# Fitting a minibinder to a tRNA methyltransferase

How does a small protein grip a surface where greasy side chains lie among charged ones, and where water competes for every exposed backbone group? That is the problem at this patch of helices and loops on tRNA (guanine-N(7)-)-methyltransferase from Jannaschia sp.

Target: MTDPHPNRPHRNFYGRRKGHDLRDSQERYLAEDLAKLSPGAVDWDVNPDRTPLDLKERFGGKDIWLEVGFGGGEHLVHQAASNPDVAIIGCEPYINGVAMLLGKIRAAGVGNLAVYPGDARDLFDVLPKGSVAKAFLLYPDPWPKARHHRRRFVTTEHLEPLHRAMRPGAEFRVATDIEDYVRQTMEEVPKAGFEWLAEAASDWREPWCDWVSTRYEQKALREGRVPHYMTFQKRSL

Starting binder: MKLKVVYFEDGKLVEKEMEIDSSLIPEDVEIWGHVVVGNKLKLVIKDKKTGEEDSVTIPIERN

Modelled complex:
Amino acid sequence: MTDPHPNRPHRNFYGRRKGHDLRDSQERYLAEDLAKLSPGAVDWDVNPDRTPLDLKERFGGKDIWLEVGFGGGEHLVHQAASNPDVAIIGCEPYINGVAMLLGKIRAAGVGNLAVYPGDARDLFDVLPKGSVAKAFLLYPDPWPKARHHRRRFVTTEHLEPLHRAMRPGAEFRVATDIEDYVRQTMEEVPKAGFEWLAEAASDWREPWCDWVSTRYEQKALREGRVPHYMTFQKRSL
Amino acid sequence: MKLKVVYFEDGKLVEKEMEIDSSLIPEDVEIWGHVVVGNKLKLVIKDKKTGEEDSVTIPIERN
């Protein structure tokens, strides 16, 4: 039996794809709403040539923001509602999180969102170069054991294609409460071509002015861990 | 002290070991990361006793 996509890179996905059983309303949202929110042809089965998405046609020339791993969608919906003049693409392989987001979209009535329910690397492959004006990586899976650190998002495999997709001068925001993840972020993100933006400790110890707390942050605070809010910029000329 | 730093020069990513005047760094800190901006090195530091975090800016030569 031949591989239908022989040029597709082999990519292990180690993160969680599904949790508890979905409510009937959530299954309905997935069936009825998700396809309408597609950013375009991302998956290999529908885009085997890996043709870049036409984001200008899809979003009418709006600036494009990206949230990688939006979880339950609290931050994504907050940003979309607060910034109607941009379009925001969220990607999340955890189907329970996607379902939670869809419920929030209905409740909030926001229309400037697109959703990809899969691996961010497949999305990055088809994002046009320089098409992303701002990106968010918020409370990524921490993989605390040293042998698992190469599974973290802040590695060349993810950062290099993200950097290509981002426009010069664009912000990349990273939030985490895991100290070794902070260390790895400070080490790896600059290597990928970003510059850290900070003058004083308050610039990474206090949240951004447009921040909304998520369930992951609330858990960290209850457990006595300290969120770090790091801002990087893709180098301008 | 010597520190391996990463920065941009002429549009290229450079990784280079730099000699840093350690007298400019507070005692009893962990160095978590760095960034080079122009002829300045910014270090992210954490006080080992209090856990307080700060940055220190050190002049450097990039030749």

Nothing here is measured in a lab: structures and outcomes alike are computed predictions. Each variant is built on the best design so far, the working design. All swaps are in the 63-residue binder, and higher residue numbers always belong to the target.

## Arginine in place of Val35, threonine in place of Ser55

These positions lie on strands 3 and 5 of the starting binder, which has no reliable placement on the target. Which word fits this variant's predicted binding: stronger or weaker?

Much stronger, and it becomes the working design. Arg35 forms a salt bridge with the target's Glu199, rests against Trp196 and hydrogen-bonds to the backbone of Trp196 and Ala198. Thr55 meets Trp204. Arginine's long, charged side chain plausibly anchors the target loop, though the swaps share the credit.

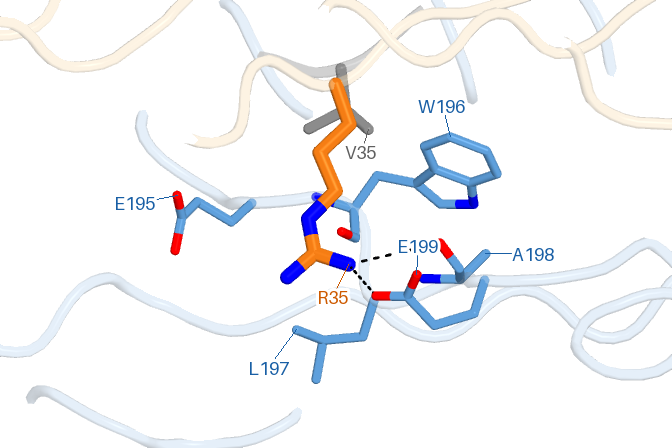
Arginine (orange) in place of Val35 (gray), with target residues Trp196, Ala198 and Glu199 (blue). Here and below, any dashes link polar atoms that lie close in one sampled model; some don't hold up in repeat predictions, and the text doesn't count them.

## Methionine in place of Arg35, isoleucine in place of Val44

Arg35 holds that loop, while Val44, on strand 4, nestles against the target's Met186, Trp196 and Trp204. Is predicted binding weaker or stronger?

Far weaker, so both swaps are dropped. No convincing complex emerges. Methionine lacks arginine's charge and hydrogen-bond donors, and isoleucine may crowd its neighbours; either could be responsible.

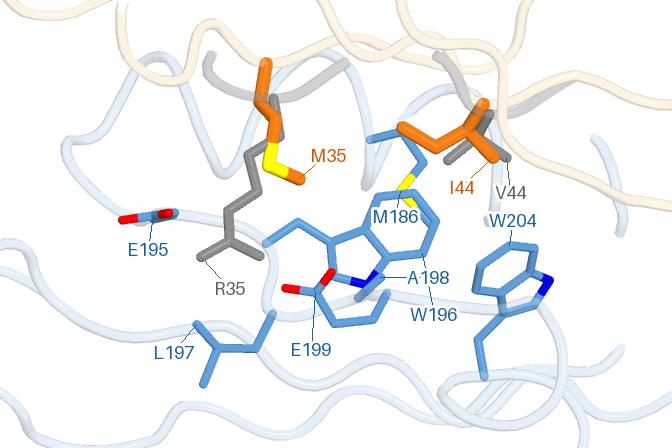
Methionine in place of Arg35 and isoleucine in place of Val44, with target Met186, Trp196, Glu199 and Trp204.

## Methionine in place of Val6, phenylalanine in place of Glu53, valine in place of Thr55

Val6, on strand 1, touches the target's Pro190 and Lys191. On strand 5, Glu53 pairs with Arg205 and hydrogen-bonds to Trp204 and His228, while Thr55 touches Trp204. Do these swaps reduce predicted affinity?

No, it seems steady, and the working design stays. Met6 keeps Lys191, Phe53 lies against Trp204 and Arg205, and Val55 adds Trp196, Glu199 and Ala200. New packing may offset the lost polar bonds.

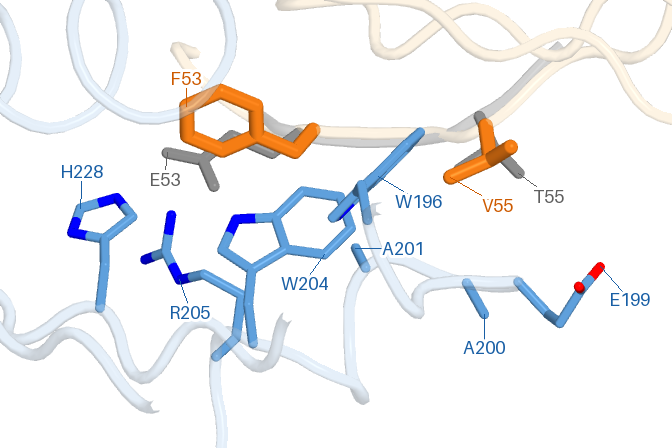
Phenylalanine in place of Glu53 and valine in place of Thr55, with target Trp196, Trp204, Arg205 and His228.

## Tyrosine in place of His34, valine in place of Arg35, isoleucine in place of Asp54

His34, beside the loop-binding Arg35, grazes the target's Trp196. Asp54, on strand 5, skims Ala201 and Trp204. Would you call the predicted binding stronger or weaker?

Much weaker, with no dependable placement, and nothing is kept. Thr55 is still present, so it does not suffice here. Losing arginine is the likeliest cause, although the other swaps may contribute.

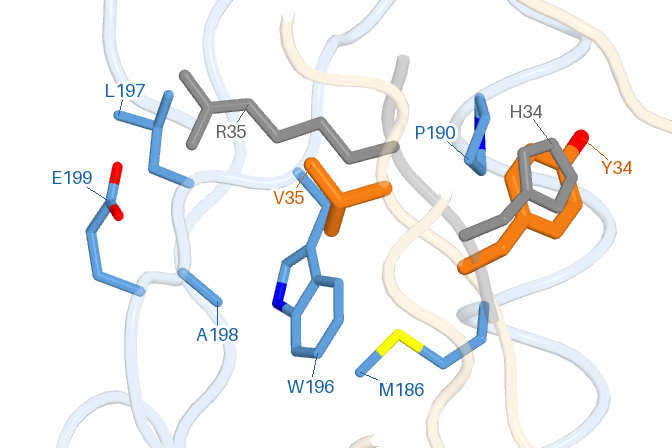
Valine in place of Arg35 and tyrosine in place of His34, with target Met186, Trp196 and Glu199.

## Glutamate in place of Phe8, methionine in place of Trp32

Phe8, on strand 1, covers the target's Gly193, Glu195 and Arg235. Trp32, on strand 3, spans a target helix at Glu179, Val182, Arg183 and Met186. Weaker or stronger, as modelled?

Weaker, so the variant is set aside. Met32 reaches only Met186, and Glu8 lies against Arg235 and Leu237. Losing the broad indole ring probably costs packing, and the target's Glu195 may repel the new glutamate.

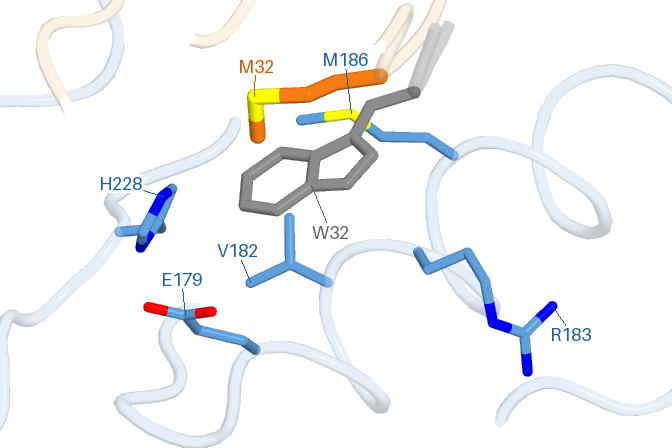
Methionine in place of Trp32, with target Glu179, Val182, Arg183 and Met186.

## Tyrosine in place of Val6, glycine in place of Phe8

Val6 sits against the target's Pro190 and Lys191, and Phe8 against Gly193, Glu195 and Arg235. Does enlarging one side chain and removing the other lower computed affinity?

No, it seems about level, and neither swap is adopted. Tyr6 keeps valine's partners and adds a backbone hydrogen bond with Arg235, which Gly8 hardly reaches. Either the phenyl ring is dispensable or tyrosine compensates.

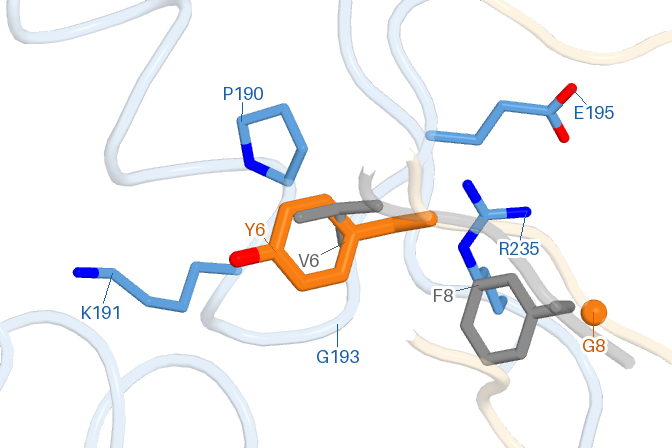
Tyrosine in place of Val6 and glycine in place of Phe8, with target Pro190, Lys191 and Arg235.

## Glutamate in place of both Val6 and Phe8

The same nonpolar pair, covering the target around Pro190 and Gly193, now turns acidic. Pick the word for the expected binding: stronger or weaker?

Weaker, and the working design stands. Glu6 makes a backbone hydrogen bond with Arg235 and Glu8 leans on that residue, but their other contacts vanish. Carboxylates are costly to strip of water, which may explain the decline.

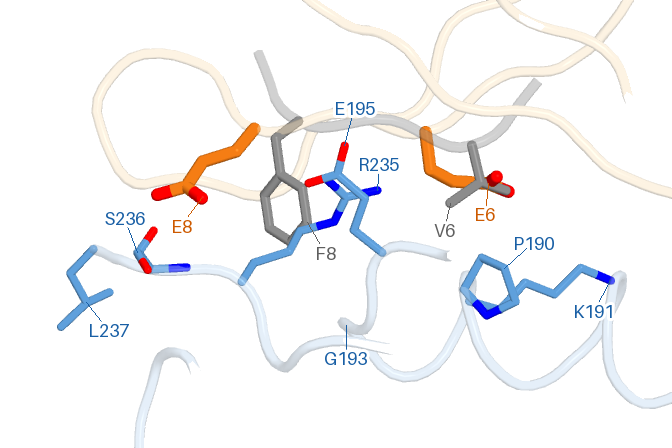
Glutamate in place of Val6 and Phe8, with target Pro190, Lys191, Glu195 and Arg235.

## Arginine in place of Phe8, isoleucine in place of Thr55

Phe8 lies over the target's Gly193, Glu195 and Arg235, and Thr55 meets Trp204. Is this binder predicted to be weaker or stronger?

Neither, so it is not carried forward. Arg8 hydrogen-bonds to the backbone of Lys191, and Ile55 spreads over Trp196, Ala198, Glu199, Ala200 and Trp204. Elsewhere, the binder's Trp32 loses Met186 and Arg35 loses Ala198, so gains and losses may cancel.

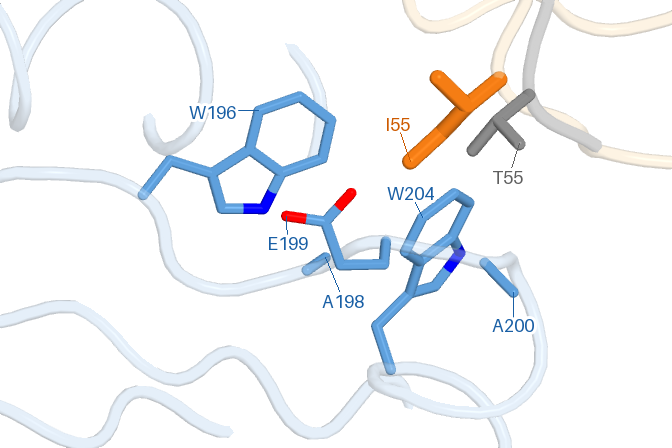
Isoleucine in place of Thr55, with target Trp196, Glu199 and Trp204.

## Glutamate in place of Lys4, arginine in place of Lys48, asparagine in place of Asp54

Lys4, on strand 1, and Lys48, in a loop, have no lasting target partners. Asp54 only brushes Ala201 and Trp204. Do these swaps reduce predicted affinity?

No, it seems to increase, and all three enter the working design. Glu4 and Arg48 remain unengaged, and Asn54 grazes Trp204. The binder's Thr55 gains a hydrogen bond to the backbone of Glu199, while Arg35 loses its bond to Ala198. These contacts do not explain the gain.

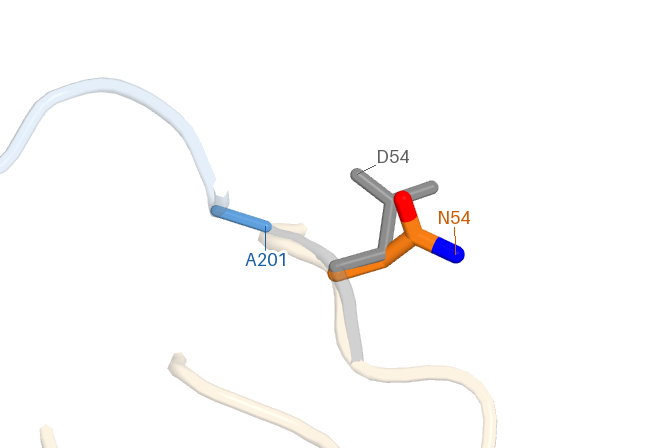
Asparagine in place of Asp54, with target Ala201.

## Asparagine in place of both Trp32 and Lys46

Trp32 covers the target helix from Glu179 to Met186, and Lys46, on strand 4, forms a salt bridge with Glu179. Which describes the modelled binding: stronger or weaker?

Far weaker, and the swaps are discarded. The binder's position becomes uncertain. Short, neutral asparagine supplies neither a broad ring nor a charge, so both holds on the helix probably go together.

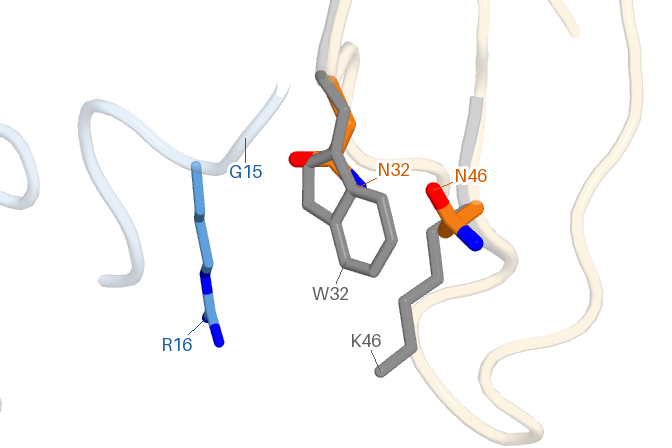
Asparagine in place of Trp32 and Lys46, with the old binder overlaid on the new pose and target Gly15 and Arg16 drawn.

## Glutamine in place of Phe8, threonine in place of Leu13

Phe8 still covers the target's Gly193, Glu195 and Arg235, while Leu13, on strand 2, touches Lys191. Should we expect a weaker or stronger binder?

Neither, by the prediction, so the working design is unchanged. Gln8 keeps Gly193 and hydrogen-bonds to the backbone of Pro190, and Thr13 keeps Lys191. This edge apparently tolerates neutral polar side chains.

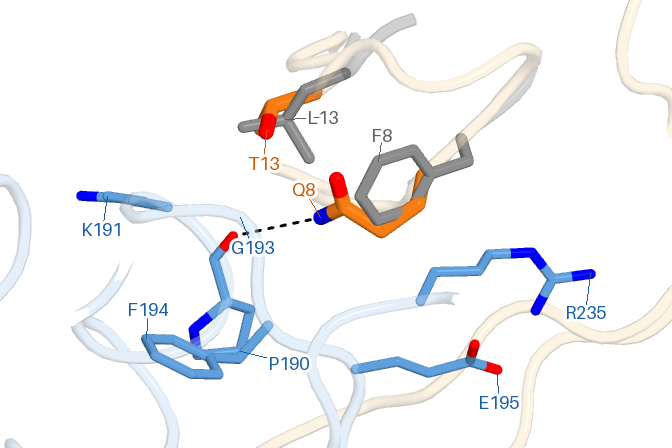
Glutamine in place of Phe8 and threonine in place of Leu13, with target Pro190, Lys191 and Gly193.

## Valine in place of Arg35, tyrosine in place of Lys42

Arg35 and strand 4's Lys42 both touch the target's Trp196 and pair with Glu199, whose backbone also accepts a hydrogen bond from Lys42. Does replacing them reduce computed affinity?

Yes, it seems to fall sharply, and both swaps are rejected. No trustworthy arrangement remains, plausibly because Glu199 loses its positive partners.

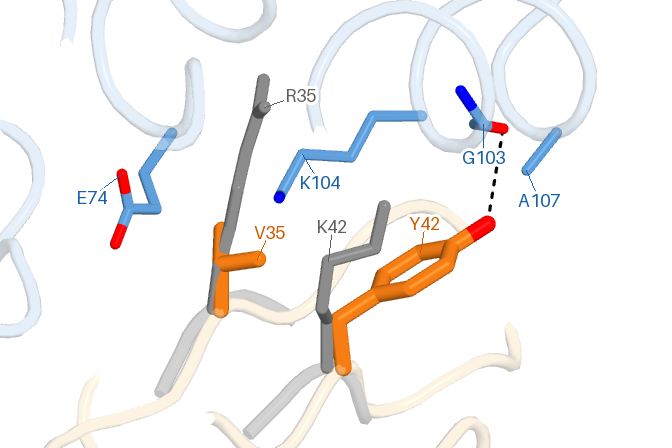
Tyrosine in place of Lys42 and valine in place of Arg35, with the old binder overlaid on the new pose and target Glu74 and Lys104 drawn.

## Tryptophan in place of Phe8, isoleucine in place of His34, aspartate in place of Arg35

Phe8 covers the target's Gly193 region, His34 skims Trp196, and Arg35 pairs with Glu199. Choose a word for the predicted binding: stronger or weaker?

Weaker, so none is kept. The binder still docks, with Asp35 touching Trp196 and pairing with Arg235 instead. Trp8 hydrogen-bonds to the backbone of Pro190 and Lys191, and Ile34 has no steady partner. The new bonds may partly cushion the loss of arginine.

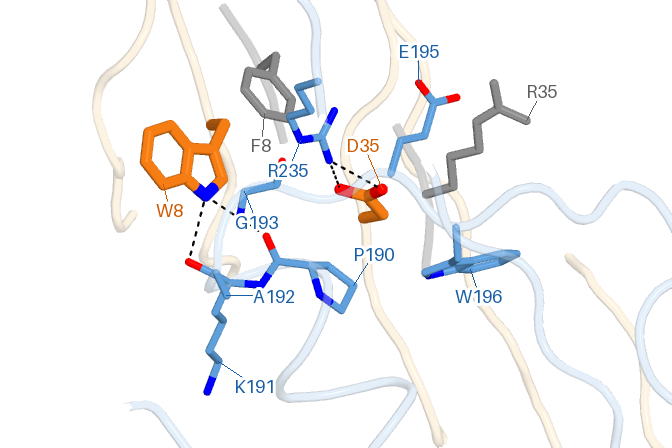
Tryptophan in place of Phe8 and aspartate in place of Arg35, with target Lys191, Trp196 and Arg235.

## Aspartate in place of Glu9, isoleucine in place of Glu15, lysine in place of Glu27

Glu15, on strand 2, forms a salt bridge with the target's Lys191. Glu9, on strand 1, and Glu27, in a loop, make no lasting contact. Weaker or stronger, as computed?

Stronger, and this becomes the working design. Ile15 rests against Lys191, whose charge now pairs with the binder's Glu4, although Glu4 also sits near the like-charged Glu187. Asp9 and Lys27 stay unengaged. Lysine has a greasy stem and a charged tip, and satisfying both may help, as may the binder's reduced negative charge.

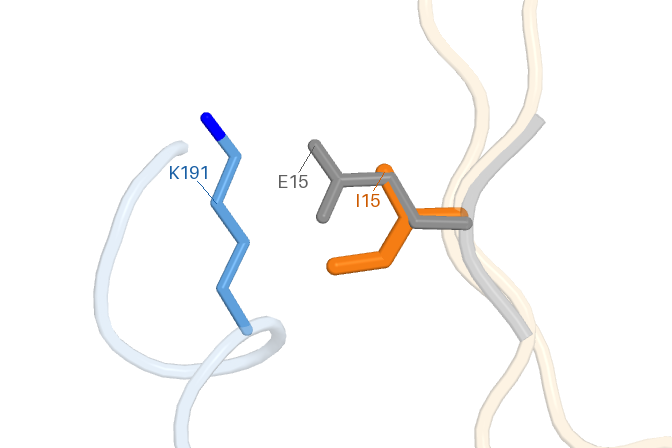
Isoleucine in place of Glu15, with target Lys191.

## Tyrosine in place of Leu3, aspartate in place of Asn63

Neither Leu3, on strand 1, nor the terminal Asn63 has a steady target partner. Do these swaps lower predicted affinity?

No, it seems to hold, and they are left out. The new side chains also stay off the target, which probably explains the lack of effect.

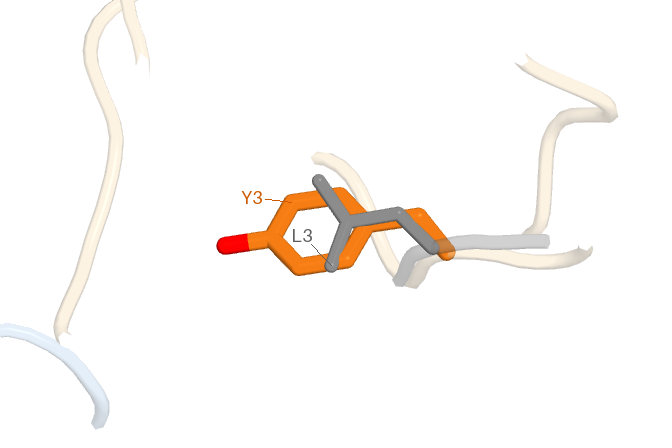
Tyrosine in place of Leu3, with no target residue near enough to draw.

## What this target wants

The best design carries Glu4, Asp9, Ile15, Lys27, Arg35, Arg48, Asn54 and Thr55. It is predicted to bind far better than the start, with moderate confidence in its interface.

Final binder: MKLEVVYFDDGKLVIKEMEIDSSLIPKDVEIWGHRVVGNKLKLVIKDRKTGEENTVTIPIERN

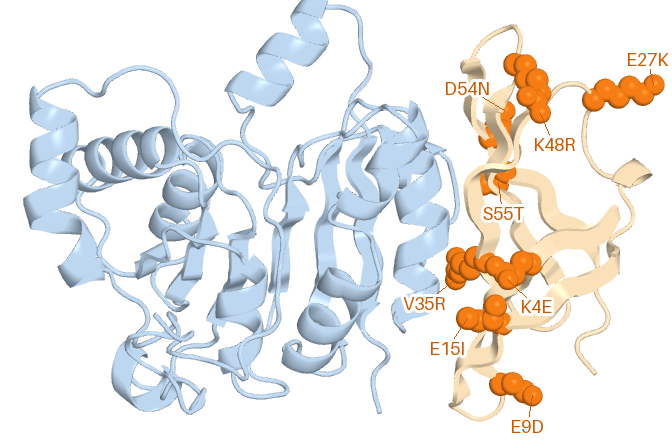
The final complex, with the target pale blue, the binder pale orange and side chains that differ from the start as orange spheres.

The predictions favor positive hydrogen-bond donors at binder positions 35 and 42, arginine and lysine, facing the target's Glu199 and its loop backbone. They also favor a broad aromatic ring at 32 against the helix, with lysine at 46 beside Glu179. Compact, nonpolar Val44 sits among Met186, Trp196 and Trp204, while nonpolar Ile15 and acidic Glu4 share Lys191. Positions 6, 8, 13, 53 and 55 appear more forgiving, and extra contacts there bring no clear predicted gain.

The predictions discourage removing those positive charges, shrinking Trp32, or placing glutamate at position 8, with or without another at 6. Because every variant combines swaps, each of these preferences remains an inference.